The starting design is an 83-residue minibinder that lays a helix across its target, a GntR family transcriptional regulator from Thermotogota, with strands and a loop touching alongside. All structures and outcomes here are predictions from models, and none has been tested by experiment.

Target sequence: MWFGIDFHSSKPIYEQIKEKIKLLILSGKLREGDFVPSIRSLAENLEVNLNTVARAYRELVQEGVLEVKRGEGYIVSKVNMEKLQTQLEEKLRKVLEDCKKAGIPLERVLKLSKEVFGGDE

Starting binder sequence: GAKWDPSNDDYLTVRFEGSVYHVYFNKDRTAIVYKVDKNNEGKVLEIIYLSKLTDQEEDDLYMLVFEGASEEEFLEFVKKYEQ

Computed backbone of the complex, before any changes:
């Protein structure tokens, strides 16, 4: 199991695949030059269509996150880690802005953050 | 060169200036390539049955399409694996 997919999310599955791969890179679990699985292997593992994985891989290549090694597979490119982190931070900012508009108190946001990062609860 | 149309999840749609192909990857790893009428994609003009592909051969086909290969290069790949 490479990672899980939320089939009940409104977020497209191919976007979830892209995000999960970027998180593996940011966390150091995937490194420059590492191979990702074949399109079919990942599609079978995630129980999604081949084209869904293929779309995710194509977009990651276009973004410079993966690169093609014809006859060998897809590999992790040399990526700008600061850029990947900034992308993740901008997603967090957008969610927090929505929380603020919805009237969720800051103390509630802080409690949830502590629970996620704390890990012992 | 080849242009991938991602609008369909069930098979790979490959568009060239004068032709359109649908590539169906079966669970048993065989594949079927349909040449379809570019103005009526429900009309099949030709069917090419491919032998069982390895994971890498399937990835290579996707890579070939994503990189914008010519129709000649695409068909050379397809004919290489024709049953």
């Amino acid at each position: 199991m490479w990672f899980g997919i939320d089939f009940h999310s409104s977020k497209p599955i191919y976007e979830q695949i892209k995000e999960k791969i970027k998180l593996l890179i940011l966390s150091g679990k995937l490194r420059e030059g590492d191979f990702v699985p074949s399109i079919r292997s990942l599609a079978e593992n995630l129980e999604v269509n081949l084209n869904t994985v293929a779309r995710a891989y194509r977009e990651l290549v276009q973004e410079g996150v993966l690169e093609v090694k014809r006859g060998e597979g897809y590999i992790v490119s040399k990526v700008n880690m600061e850029k990947l982190q900034t992308q993740l931070e901008e997603k967090l900012r957008k969610v927090l802005e929505d929380c603020k508009k919805a009237g969720i108190p800051l103390e509630r946001v802080l409690k949830l953050s502590k629970e996620v990062f704390g890990g012992d609860e | 060169g080849a242009k991938w149309d991602p609008s369909n999840d069930d098979y790979l749609t490959v568009r060239f200036e004068g032709s359109v192909y649908h590539v169906y990857f079966n669970k048993d790893r065989t594949a079927i390539v349909y040449k379809v009428d570019k103005n009526n994609e429900g009309k099949v003009l030709e069917i090419i049955y491919l032998s069982k592909l390895t994971d890498q051969e399937e990835d290579d086909l996707y890579m070939l399409v994503f990189e914008g290969a010519s129709e000649e290069e695409f068909l050379e790949f397809v004919k290489k694996y024709e049953q």

Along the binder's helix, D55 and D59 meet the target around S38 and I39, and E58 forms a salt bridge with target R40. Farther on, binder Y62, M63 and F66 rest on a surface that includes target I39, A54, R58, V68 and Y74. The binder's N8 and Y11 make backbone hydrogen bonds to target N51.

The first mutant combines Y11→E with L64→F. Binder Y11 bonds to target N51 through its backbone, while L64 only grazes target R70. Does the pair make the binder–target association less stable?

Prediction: No, stability is about the same, and the starting design stays. E11 keeps the hydrogen bond, as suits a contact that needs no particular side chain. F64 leans on target R70 without evident benefit.

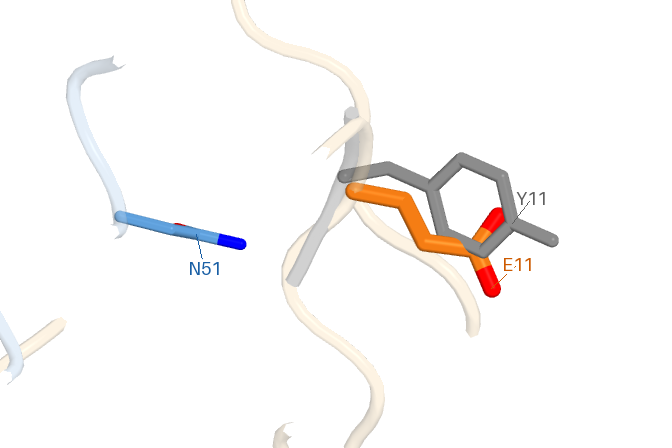
Y11→E near target N51, with the old side chain in gray, the new one in orange and target residues in blue. Only one of the repeated predictions is pictured each time, with dashes for its possible hydrogen bonds; the discussion ignores those that don't recur across predictions.

Binder L12 lies in a strand and has only slight contact with target N51. Is the effect of L12→H on affinity positive, negative, or null?

Prediction: Strongly negative. The mutant cannot be placed on the target with confidence. Losing so light a contact hardly explains this, but leucine may support the binder's fold in a way that polar histidine cannot.

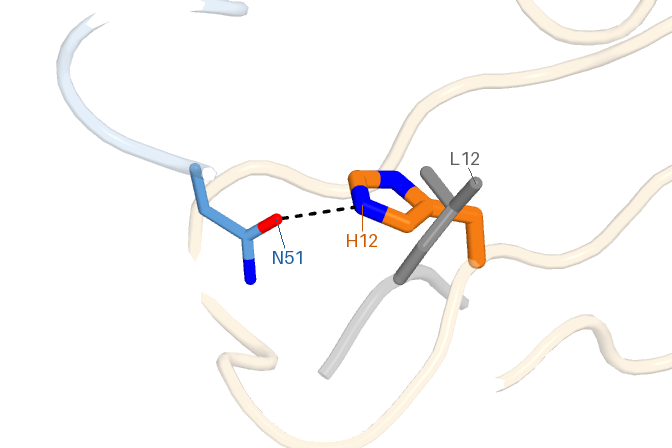
L12→H beside target N51.

Binder R29 lies against target R40 despite their like charges, and D55 touches and hydrogen-bonds to target S38. How should R29→D with D55→I compare with the best design so far?

Prediction: Binding is likely much impaired, and no reliable bound arrangement emerges. Aspartate might seem a better neighbor for arginine, but isoleucine cannot supply the side-chain hydrogen bond to target S38. Either substitution could be responsible.

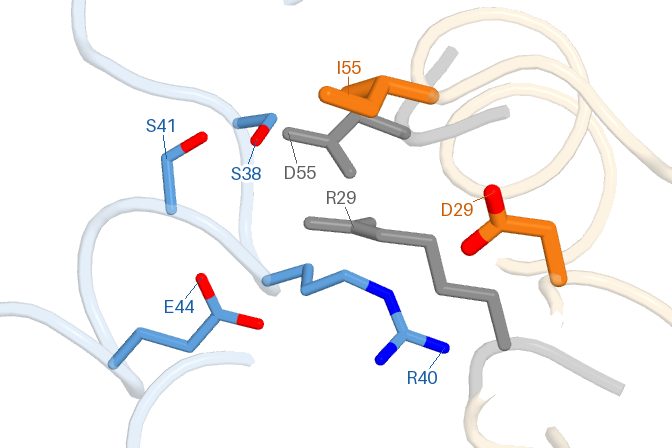
D55→I and R29→D with target S38, R40, S41 and E44.

Binder S7 and G42 sit in loops, neither in steady contact with the target. Is S7→D with G42→T deleterious to binding?

Prediction: No, it is advantageous, and both substitutions are carried forward. D7 forms a salt bridge with target R55, while T42 stays out of contact. Nearby, binder P6 now touches target R55, and binder D9 gains a backbone hydrogen bond to target N49. The new charge pair is the likeliest cause, although D7 is not tested alone.

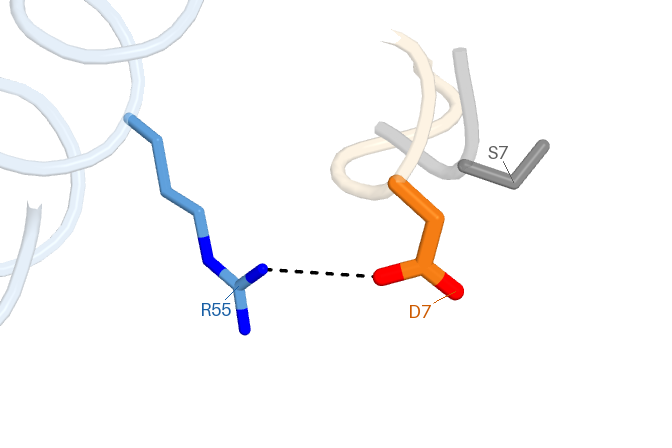
S7→D next to target R55.

In this new design, binder P6 rests against target R55. Does P6→V make the association less stable?

Prediction: No, association becomes more stable, and V6 joins the best design so far. Valine reaches target N51 as well as R55. Binder D9 trades its backbone bond to target N49 for a side-chain one, L64 settles against target R70, and W4 leaves target R55. A branched side chain, free of proline's backbone constraint, may let the loop fit more closely.

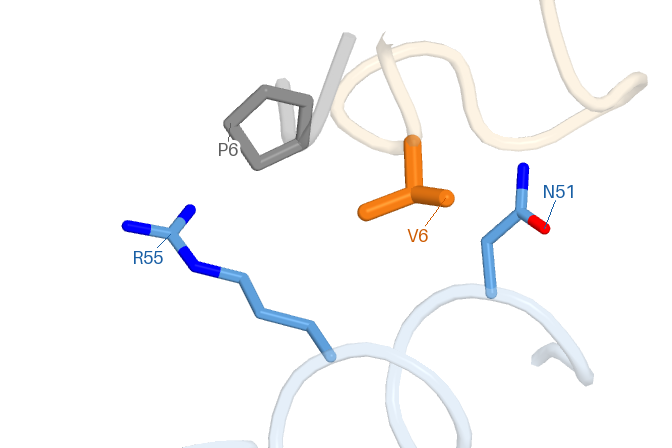
P6→V with target N51 and R55.

Binder R29 still lies against target R40, and D60 hydrogen-bonds to the backbone of target G71. What effect does R29→K with D60→E have on affinity?

Prediction: Negative, so the pair is dropped. K29 stays against target R40, but E60 only brushes target G71. Binder Q56 and M63 lose their contacts with target G73, and L64 leaves target R70. Both substitutions preserve charge, so geometry is the likely issue: glutamate may be too long for the bond that aspartate makes, though lysine could share the blame.

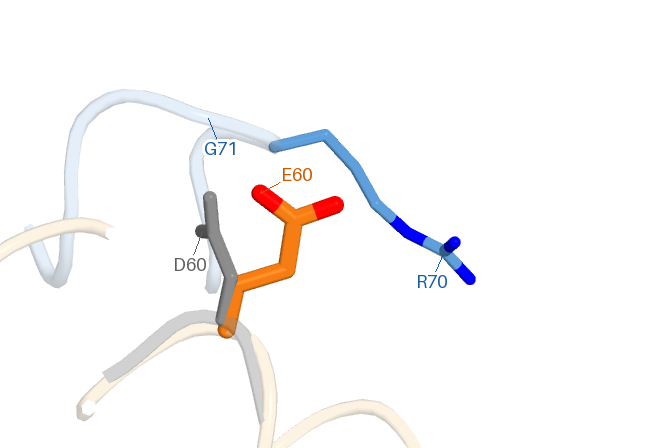
D60→E near target R70 and G71.

Binder E67 forms a salt bridge with target R70. What binding outcome is expected from E67→M?

Prediction: Likely impaired relative to the best design so far. M67 finds no lasting partner, and binder L64 also loses touch with target R70. Methionine has similar reach but no charge, which suggests that the acid helps hold this arginine against the helix.

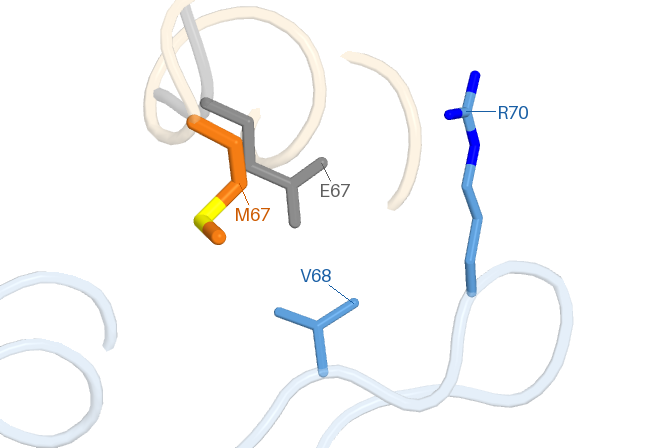
E67→M with target V68 and R70.

Binder Y11 makes its backbone bond to target N51, while E58 lies along target R40 and pairs with its charge. Is Y11→F with E58→M deleterious?

Prediction: Yes, severely. F11 retains the backbone bond. M58 touches target R40 and L50 but cannot form the salt bridge, and binder N26 loses its backbone bond to R40. Binder L64 also leaves target R70. New contacts from binder R29 to target E44 and from binder D55 to target R40 do not make up the difference. The missing acid is the main suspect, though it is not isolated here.

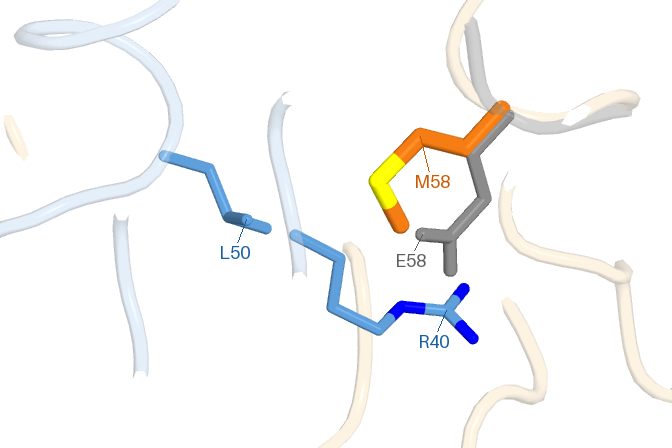
E58→M beside target R40 and L50.

Binder Y34, in a strand, and E41, in a loop, have no steady contact with the target. Does Y34→K with E41→L make the association less stable?

Prediction: No, it becomes more stable, and both substitutions are kept. Neither new residue engages the target, so the contacts do not explain the gain. An effect on the binder's own structure or overall charge is possible.

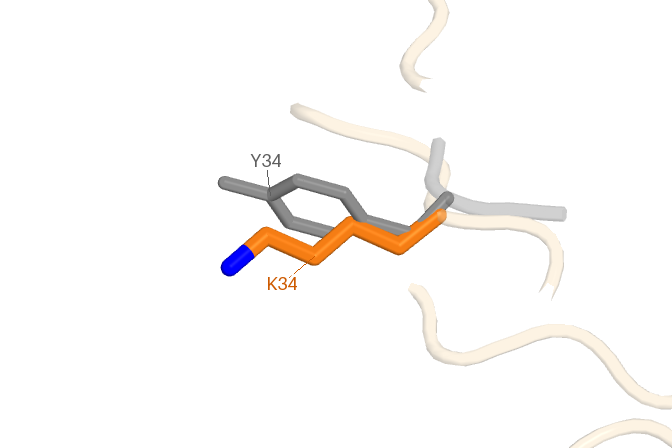
Y34→K, with no target residue close enough to be drawn.

Binder D7 pairs with target R55, and F25 rests on target L50. Is the effect of D7→A with F25→S positive, negative, or null?

Prediction: Strongly negative, with no dependable placement on the target. Alanine removes the charge, and serine replaces a large nonpolar ring with a small polar group. Earlier designs dock without an acid at position 7, which casts suspicion on F25→S, but the two effects cannot be separated.

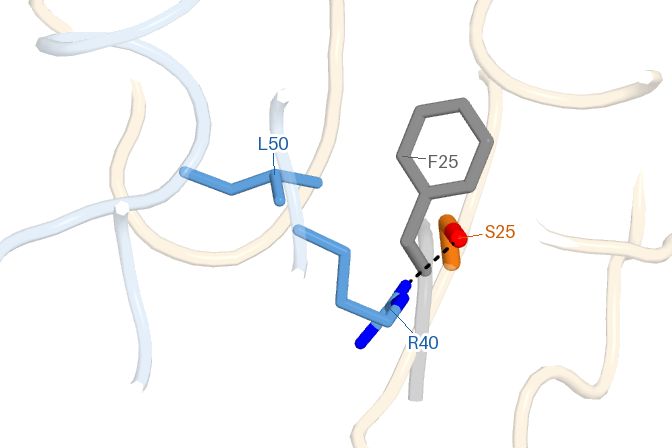
F25→S with target R40 and L50.

Binder R29 and E58 both touch target R40, the latter through a salt bridge. How should R29→L with E58→M fare against the best design so far?

Prediction: Binding is likely much impaired. L29 stays against target R40, and M58 again touches R40 and L50. Binder D55 takes over a salt bridge to R40 and W4 returns to target R55, yet binder N26 again loses its backbone bond to R40. Both mutants containing M58 share this loss and a large predicted decline, suggesting that E58 positions the arginine in a way a neighboring acid cannot.

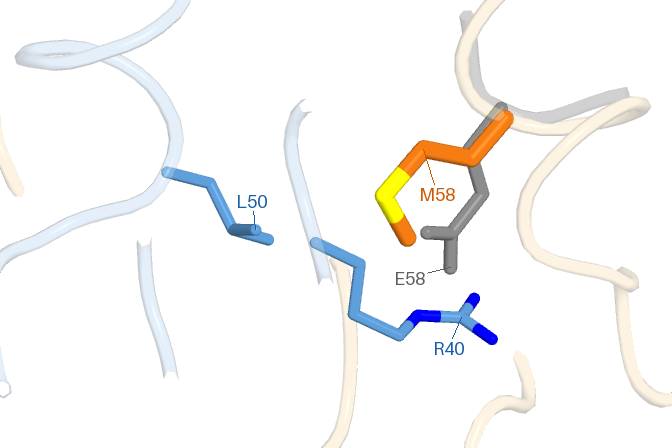
E58→M near target R40 and L50.

Binder F66 lies over target A54 and R58. Is F66→E deleterious to binding?

Prediction: Yes, it is deleterious. E66 touches target R58 without forming a salt bridge and gives up A54. Binder W4 picks up contact with target A54 and a backbone bond to R58, and E67 touches target V68. Meanwhile, binder D7 and N8 lose their bonds to target R55 and N51. The site appears to value nonpolar bulk over an opposite charge.

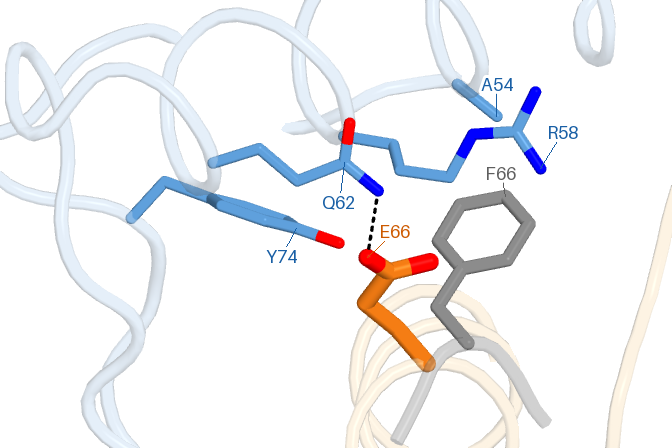
F66→E among target A54, R58, Q62 and Y74.

With binder F66 back on target A54 and R58, and Y11 bonded to target N51, does Y11→D with F66→S make the association less stable?

Prediction: Yes, it becomes less stable. D11 preserves the backbone bond, as the other replacements there do, but S66 touches only target R58. Binder W4 gains contact with target A54 and R55, while V6 loses target N51. The resemblance to F66→E points toward the missing ring, although D11 may contribute.

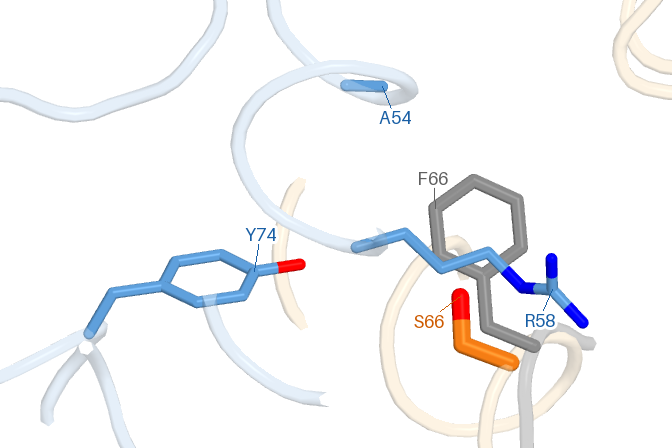
F66→S with target A54, R58 and Y74.

Binder M63 nestles among target V68, R70, G73 and Y74, near where F66 covers A54 and R58. What effect does M63→H with F66→D have on affinity?

Prediction: Strongly negative. H63 retains only target V68, and D66 only target R58. Binder W4 again meets target A54 and R55, and V6 again leaves target N51. The decline exceeds those of the other F66 mutants, perhaps because rigid, polar histidine cannot fill the space as flexible methionine does, but aspartate's share is unknown.

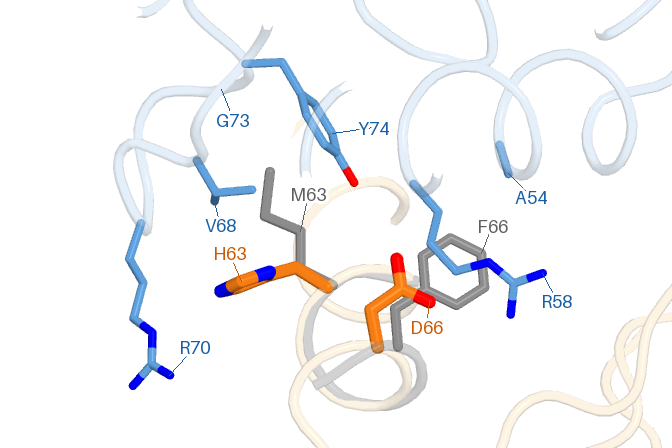
M63→H and F66→D with target A54, R58, V68, R70, G73 and Y74.

Binder V6 touches target N51 and R55. What binding outcome is expected from V6→L?

Prediction: Likely comparable to the best design so far, so valine stays. Leucine touches the same target residues, suggesting that this position accepts either aliphatic side chain and gains nothing from the extra length.

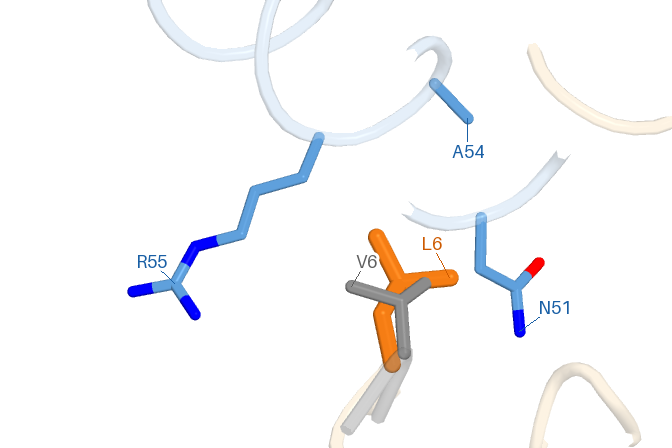
V6→L with target N51, A54 and R55.

Binder N26 makes a backbone hydrogen bond to target R40. Is N26→E deleterious?

Prediction: No, it is neutral, and N26 is retained. E26 makes the same backbone bond and adds no salt bridge. An acid probably helps only when its side chain can reach the opposing charge.

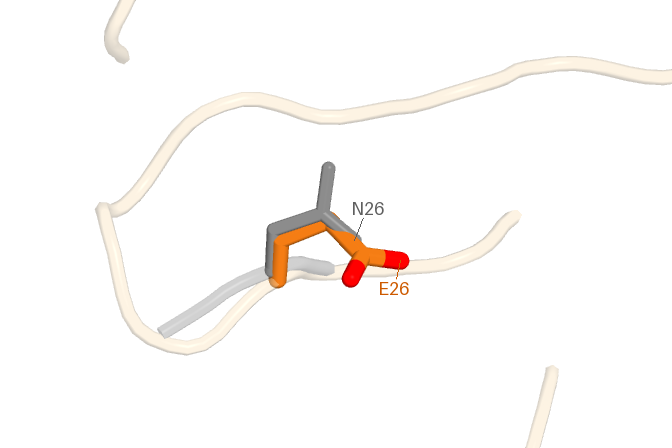
N26→E, with no target residue near enough to be drawn.

The best design overall carries P6→V, S7→D, Y34→K, E41→L and G42→T. It is predicted to bind far better than the starting design, with a confidently modelled interface.

Final binder sequence: GAKWDVDNDDYLTVRFEGSVYHVYFNKDRTAIVKKVDKNNLTKVLEIIYLSKLTDQEEDDLYMLVFEGASEEEFLEFVKKYEQ

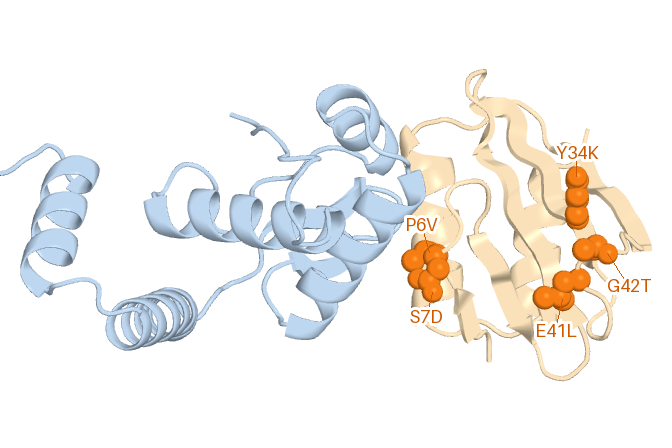
The final complex, with the target in pale blue, the binder in pale orange and the side chains that differ from the start as orange spheres.

Against this target, the predictions favor well-placed acids on the binder: D7 opposite target R55 and E58 opposite target R40. They also favor glutamate over methionine at binder position 67, although its salt bridge to target R70 is not among the final model's contacts. The short aspartates at binder positions 55, 59 and 60 supply hydrogen bonds to target S38 and the backbones of I39 and G71. Of these, D59 is never varied, and the others change only in pairs with position 29.

The predictions also favor nonpolar side chains on the binder: valine or leucine at 6 against target N51 and R55, F25 on target L50, M63 by target V68 and Y74, and F66 over target A54 and R58. Binder Y62, never varied, adds contact with target I39 and A54 and a hydrogen bond to N51. Binder positions 11 and 26 work through the backbone and appear more tolerant.

The changes to avoid, by these predictions, are polar replacements at binder positions 12, 25, 63 and 66 and removal of the acids that meet the target's arginines. A nearby arginine is not reason enough to add an acid, especially where that means giving up a ring that covers nonpolar surface.